# Mutating a minibinder against a Mastigocoleus immunity protein

The target was an Immunity protein 30 domain-containing protein from Mastigocoleus.

Target sequence: MLTSTKKITTSSQILQIKDYEEERINDVLLILENVVTREESNIKLILDCLYDVGMANLIDRKFNHGTLKGSLKIIAKISKPACKEIAWRWLRKKIPPLITNLLHEEVCFKDN

Starting binder: DDDDEEELEEALEEAEEAIEELLEDSSPKNRKKVMKRIKKYLKKAKEKKNKFILHLAASLAPVLAVVAKKNGDEEILNELSEVFDEIIEFHNQ

Structure prediction before any mutation:
Amino acid sequence: MLTSTKKITTSSQILQIKDYEEERINDVLLILENVVTREESNIKLILDCLYDVGMANLIDRKFNHGTLKGSLKIIAKISKPACKEIAWRWLRKKIPPLITNLLHEEVCFKDN
Amino acid sequence: DDDDEEELEEALEEAEEAIEELLEDSSPKNRKKVMKRIKKYLKKAKEKKNKFILHLAASLAPVLAVVAKKNGDEEILNELSEVFDEIIEFHNQ
Repeated sequence: MLTSTKKITTSSQILQIKDYEEERINDVLLILENVVTREESNIKLILDCLYDVGMANLIDRKFNHGTLKGSLKIIAKISKPACKEIAWRWLRKKIPPLITNLLHEEVCFKDN
Repeated sequence: DDDDEEELEEALEEAEEAIEELLEDSSPKNRKKVMKRIKKYLKKAKEKKNKFILHLAASLAPVLAVVAKKNGDEEILNELSEVFDEIIEFHNQ
């Protein structure tokens, strides 16, 4: 039996629940930012592995035989320290909001 | 020293922004802008004899090469071939 109490919730009570929800979700974002930042060394190790595999595959897929392809592979090796730093900065900015939004949708049972 | 670290941090941010801008808008104007930045970093790396600034110059090159190949920009690809030789030569010094 459904209770009539679902209809008794006022607009003010609904807004207070949403304000609380938003505050807790913002806390999740801040904690995730801290977690990601503290894992810089491990994330850069992952980036080491992904860079080696991903760059080689990209170059092989996009470029044919020739001096340009060979030179580009050498350039990719030279660029790795800077690419890792750039990728790390990008991930630090993007991953916490992405995860927070996905979790928010799941724990609030939102229909998308 | 502190000034050198601040310059490297600024260059890192500029390189990140250049990559993002090129990926969002791969127009001929932005491709040329990234090429100029590669040459600027390469010149600065030679002047300061700084390996990380060389790594920054090199970091923009693969992204520009992929974008230029996708858009059929043979002028940029030819220019990149020359820049690659310069980066590799300086790296090996």

All structures and changes in binding described here were predicted, not measured.

## Step 1: histidine 55 to glutamine, valine 66 to phenylalanine

The variant with Gln55 and Phe66 was predicted to enhance affinity and became the reference. On binder helix 3, Val66 had reached only target Leu58, whereas the aromatic ring also met Met55, Ile59, Lys62 and Phe63. Gln55 lay against target Ile78 and Pro81 but lost histidine's hydrogen bond to the Ile78 backbone. Covering more hydrophobic surface may have helped, though neither mutation was tested alone.

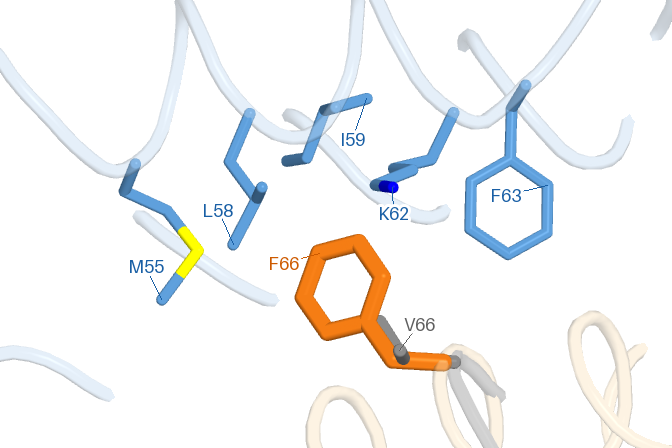
Valine 66 to phenylalanine (old side chain gray, new orange), with target Met55, Leu58, Ile59, Lys62 and Phe63 in blue. The close-ups each come from a single predicted structure, whose polar contacts are dashed; the discussion ignores those that don't recur across predictions.

## Step 2: glutamate 16 to aspartate, serine 59 to arginine

Introduced together, Asp16 and Arg59 severely compromised predicted affinity and were dropped. Binder Glu16 had formed a salt bridge with target Lys93, and Ser59 had fitted against target Ala82 and Cys83. The variant could not be placed reliably, so crowding by arginine and aspartate's shorter reach remained conjectures.

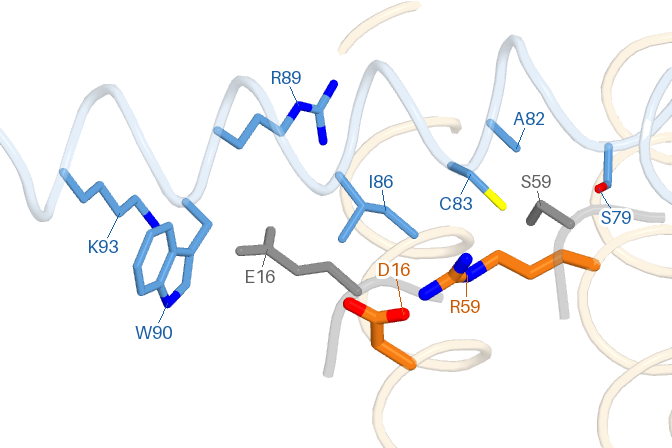
Serine 59 to arginine and glutamate 16 to aspartate, with target Ala82, Cys83, Ile86 and Lys93.

## Step 3: alanine 15 to tryptophan, serine 81 to phenylalanine

The computed verdict on Trp15 with Phe81 was strongly unfavorable. Both replaced small residues at the fringe of the interface, tryptophan reaching target Ile86 and phenylalanine target Thr67 and Leu68. However, binder Glu16 lost its contacts with Ile86 and Lys93, suggesting that the added bulk displaced more useful interactions.

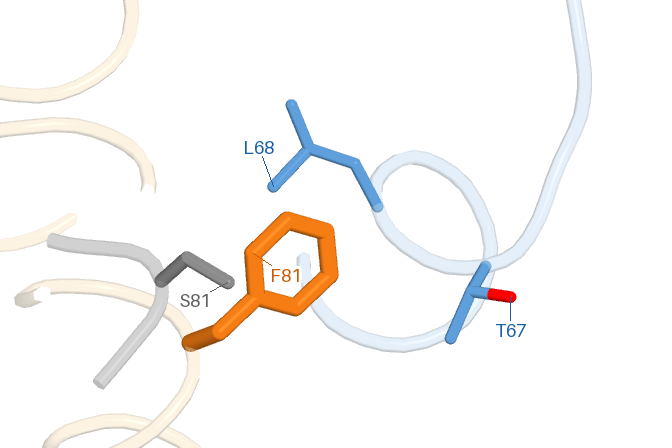
Serine 81 to phenylalanine, with target Thr67 and Leu68.

## Step 4: glutamate 16 to arginine, phenylalanine 66 to glutamine

With Arg16 and Gln66, the complex was expected to form about as readily, so the reference stayed. Arginine lay along target Ile86, Arg89 and Trp90 but brought a like charge near Lys93. Glutamine kept only target Leu58, while binder Ala65 and Leu77 picked up target Phe63. Gains may have offset losses, and the Phe66 ring was dispensable in this combination.

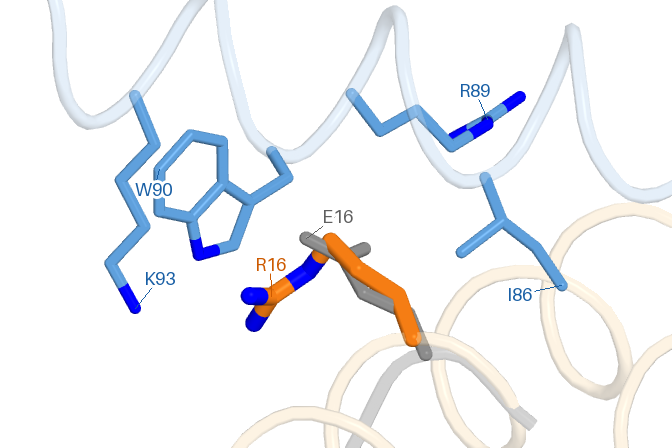
Glutamate 16 to arginine, with target Ile86, Arg89, Trp90 and Lys93.

## Step 5: alanine 65 to valine, histidine 91 to tyrosine

With Val65 and Tyr91 present, the binder's modelled grip held steady, and neither was kept. Valine added target Phe63 to alanine's contact with Leu72, and tyrosine rested on target Ile78 as histidine had. Small losses elsewhere, including binder Phe66 leaving target Met55, may have cancelled the gains.

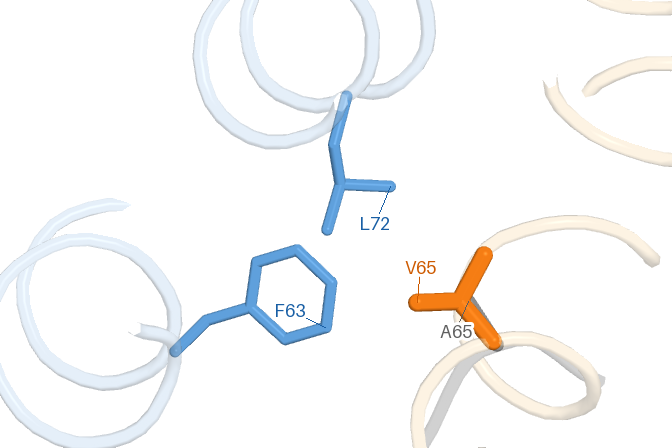
Alanine 65 to valine, with target Phe63 and Leu72.

## Step 6: glutamine 55 to histidine, serine 59 to phenylalanine

The variant with His55 and Phe59 was predicted to lower affinity sharply. Histidine kept glutamine's partners. Phenylalanine retained target Cys83 but traded Ala82 for Ile86, which lost its contact with binder Ile19. Together with step 2, this suggested little room for bulk at position 59, though neither step isolated it.

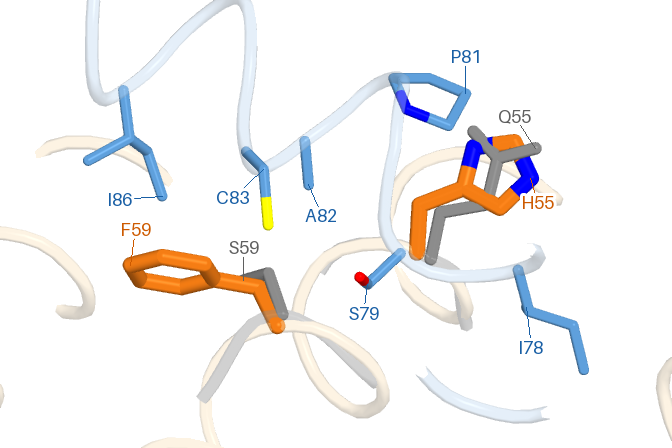
Glutamine 55 to histidine and serine 59 to phenylalanine, with target Ile78, Pro81, Cys83 and Ile86.

## Step 7: proline 62 to lysine

Introduced into the binder alone, Lys62 improved predicted affinity and joined Gln55 and Phe66 in the new reference. Proline had touched target Leu72 and Ile75. Lysine ran past target Met55, Leu72 and Ala76 and hydrogen-bonded to Tyr51, so its long aliphatic stem and polar tip appeared to suit the site. Removing a proline from helix 3 may also have helped, as may a new salt bridge between binder Glu20 and target Lys93.

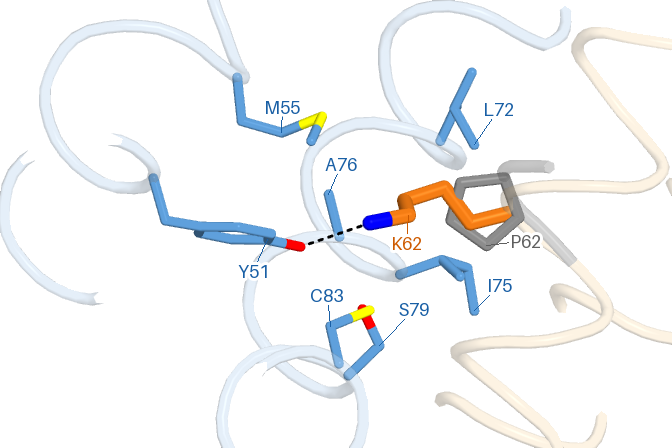
Proline 62 to lysine, with target Tyr51, Met55, Leu72, Ile75 and Ala76.

## Step 8: phenylalanine 84 to methionine

The prediction for Met84, on helix 4, was neutral, and the reference stood. Methionine gave up target Ser71 but still covered Leu68, Leu72 and Ile75. This patch apparently accepted a flexible hydrophobic chain as well as a ring.

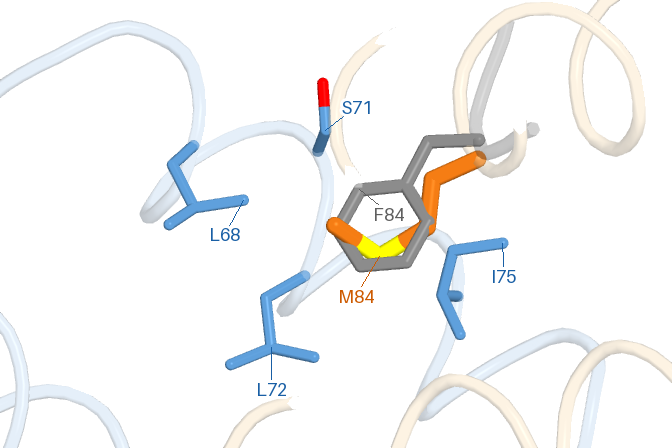
Phenylalanine 84 to methionine, with target Leu68, Ser71, Leu72 and Ile75.

## Step 9: phenylalanine 84 to methionine, glutamine 93 to asparagine

A binder carrying Met84 and Asn93 was expected to form the complex about as readily as the reference. Methionine repeated its hydrophobic contacts, and the binder's terminal residue had no lasting partner before or after. Neither was retained.

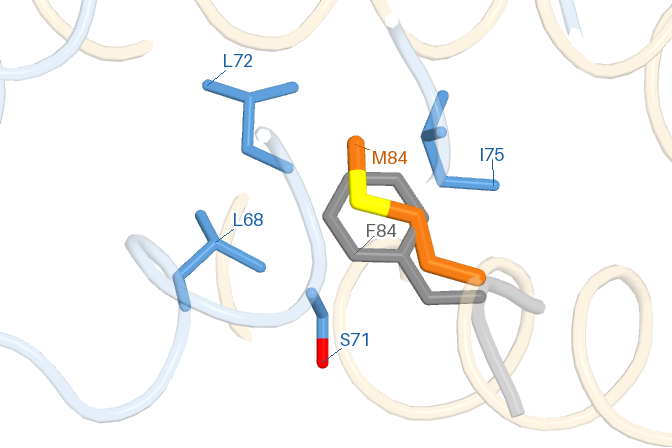
Phenylalanine 84 to methionine, beside target Leu68, Ser71, Leu72 and Ile75.

## Step 10: phenylalanine 52 to methionine, alanine 58 to proline

Once Met52 and Pro58 were present, the predicted hold loosened greatly, and no dependable binding mode emerged. Phe52 had covered target Ala82 and Glu85, and Ala58 had sat against target Ser79. Proline could have distorted helix 3, but its effect was inseparable from losing the ring.

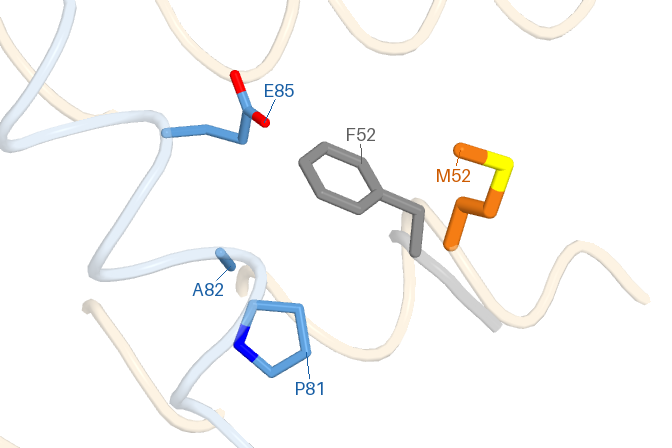
Phenylalanine 52 to methionine, overlaid on the reference pose, with target Pro81, Ala82 and Glu85.

## Step 11: glutamate 20 to proline, isoleucine 87 to leucine

The variant with Pro20 and Leu87 was predicted to preserve affinity and was not adopted. Proline gave up glutamate's hydrogen bond to target Trp90 and salt bridge to Lys93, while leucine kept target Ile75 but lost Ile78. Binder Leu56 gained target Ile86, but the contacts did not readily explain such tolerance.

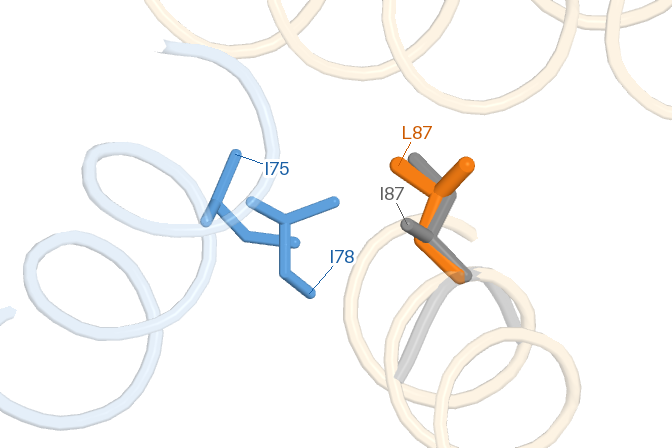
Isoleucine 87 to leucine, with target Ile75 and Ile78.

## Step 12: glutamate 13 to lysine, alanine 65 to arginine

Placing Lys13 and Arg65 in the binder gave a much poorer computed affinity. Glu13 had grazed target Arg89, and Ala65 had nestled against target Phe63 and Leu72. Neither replacement found a steady partner, and the binder shifted, shedding helix 1 contacts with Arg89 and Trp90. A long, charged side chain probably fitted alanine's hydrophobic site badly, though Lys13 may also have repelled Arg89.

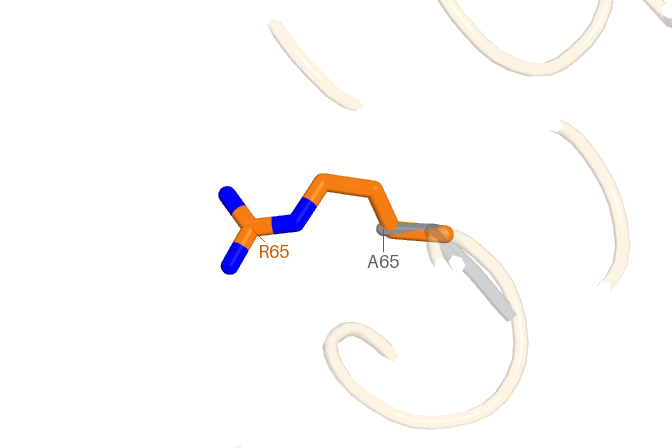
Alanine 65 to arginine, with the old binder overlaid on the new pose and no target residue near enough to draw.

## Step 13: leucine 77 to isoleucine, histidine 91 to tyrosine

Ile77 with Tyr91 drew a neutral prediction, leaving the reference unchanged. Isoleucine kept target Leu68 but lost Phe63, and tyrosine again stood in for histidine against target Ile78. A new hydrogen bond from binder Gln55 to the Ile78 backbone may have compensated.

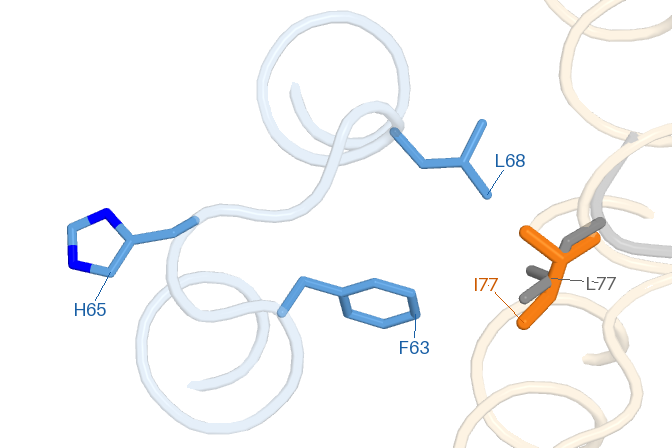
Leucine 77 to isoleucine, with target Phe63, His65 and Leu68.

## Step 14: glutamate 20 to lysine, glutamate 74 to arginine

After these charge reversals, the modelled complex formed about as readily, and neither was kept. Lys20 let go of target Trp90 and Lys93, and Arg74 lost a glancing contact with target His65. As in step 11, binder Glu20 seemed less important than its contacts implied.

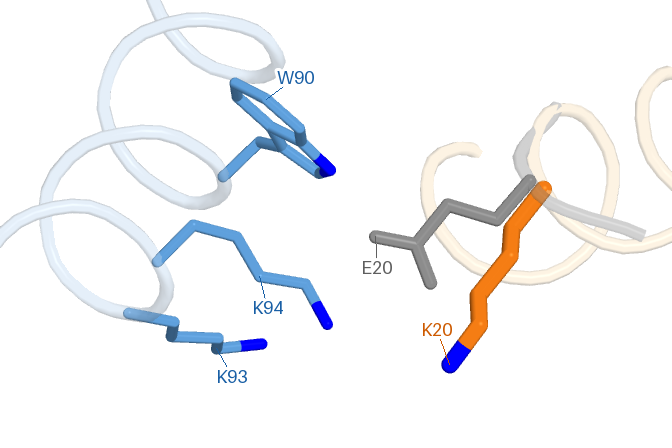
Glutamate 20 to lysine, with target Trp90, Lys93 and Lys94.

## Step 15: glutamate 74 to histidine, isoleucine 87 to tryptophan

With His74 and Trp87, the binder's predicted grip weakened drastically, and its placement became uncertain. Position 74 was peripheral and had tolerated arginine, so the likelier cause was tryptophan crowding the space Ile87 had occupied against target Ile75 and Ile78.

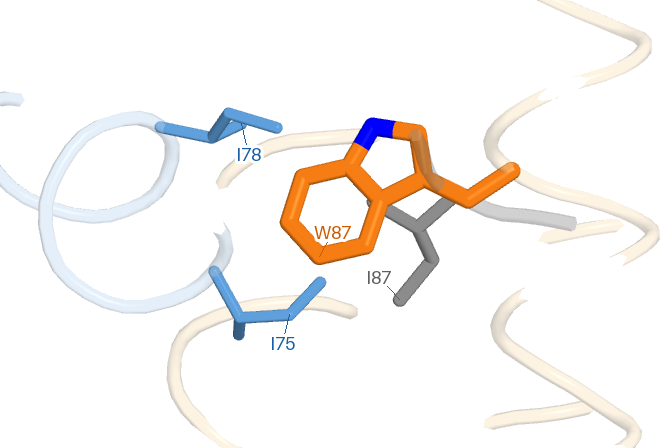
Isoleucine 87 to tryptophan, overlaid on the reference pose, with target Ile75 and Ile78.

## Step 16: lysine 69 to alanine

The Ala69 variant was computed to preserve affinity and did not replace the reference. Alanine still touched target Phe63 but lost lysine's hydrogen bond to the Asn64 backbone, suggesting that this bond to a target loop contributed little.

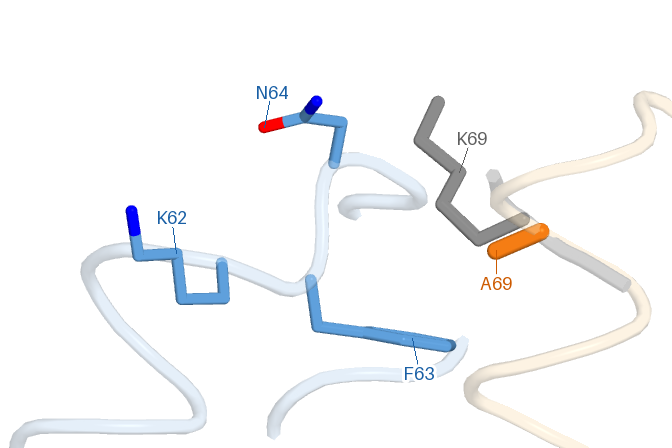
Lysine 69 to alanine, with target Lys62, Phe63 and Asn64.

## Step 17: glutamate 20 to lysine, glutamate 74 to lysine

Introducing both lysines left predicted affinity essentially conserved, and the reference remained. Neither engaged the target steadily, so the glutamates' contacts with target Trp90, Lys93 and, marginally, His65 again appeared expendable.

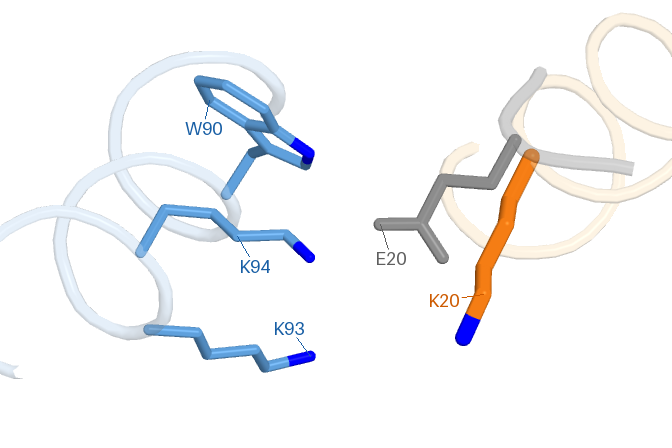
Glutamate 20 to lysine, shown with target Trp90, Lys93 and Lys94.

## Step 18: glutamine 55 to isoleucine, alanine 58 to tyrosine

The prediction for Ile55 with Tyr58 was strongly unfavorable, with no trustworthy arrangement of the complex. Gln55 had lain against target Ile78 and Pro81, and Ala58 against target Ser79. Tyrosine may have been too large for that close approach, although isoleucine could have contributed.

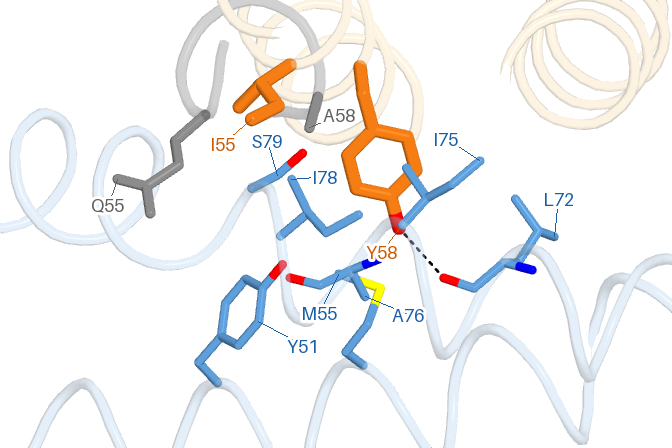
Glutamine 55 to isoleucine and alanine 58 to tyrosine, with target Tyr51, Ile75, Ile78 and Ser79.

## The final design

The best design was the reference from step 7, carrying histidine 55 to glutamine, proline 62 to lysine and valine 66 to phenylalanine. It was predicted to bind far better than the start, with a confidently modelled interface.

Final binder: DDDDEEELEEALEEAEEAIEELLEDSSPKNRKKVMKRIKKYLKKAKEKKNKFILQLAASLAKVLAFVAKKNGDEEILNELSEVFDEIIEFHNQ

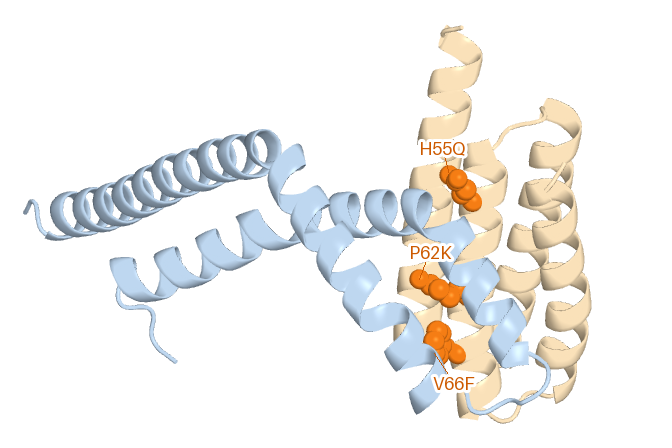
The final complex, with the target pale blue, the binder pale orange and the mutated side chains as orange spheres.

## What this target wants

The predictions favored hydrophobic coverage by binder helices 3 and 4, with lysine at binder position 62 reaching target Tyr51, the only improvement traced to one mutation. Binder Phe66 covered the patch around target Leu58, but its benefit was seen only alongside Gln55. Against target Ile75 and its neighbors, the binder accepted phenylalanine or methionine at 84, isoleucine or leucine at 87, and histidine or tyrosine at 91.

On helix 1, binder Leu12, Glu16 and Ile19 covered target Ile86, while glutamates paired with target Arg89 and Lys93. The charges at binder positions 16 and 20 were nevertheless replaceable in the combinations tried.

The predictions also favored small residues at binder positions 58, 59 and 65. The substitutions to avoid were proline or tyrosine at 58, arginine or phenylalanine at 59, arginine at 65, tryptophan at 87, and large rings at 15 and 81 together. Each of these warnings was inferred from paired mutations.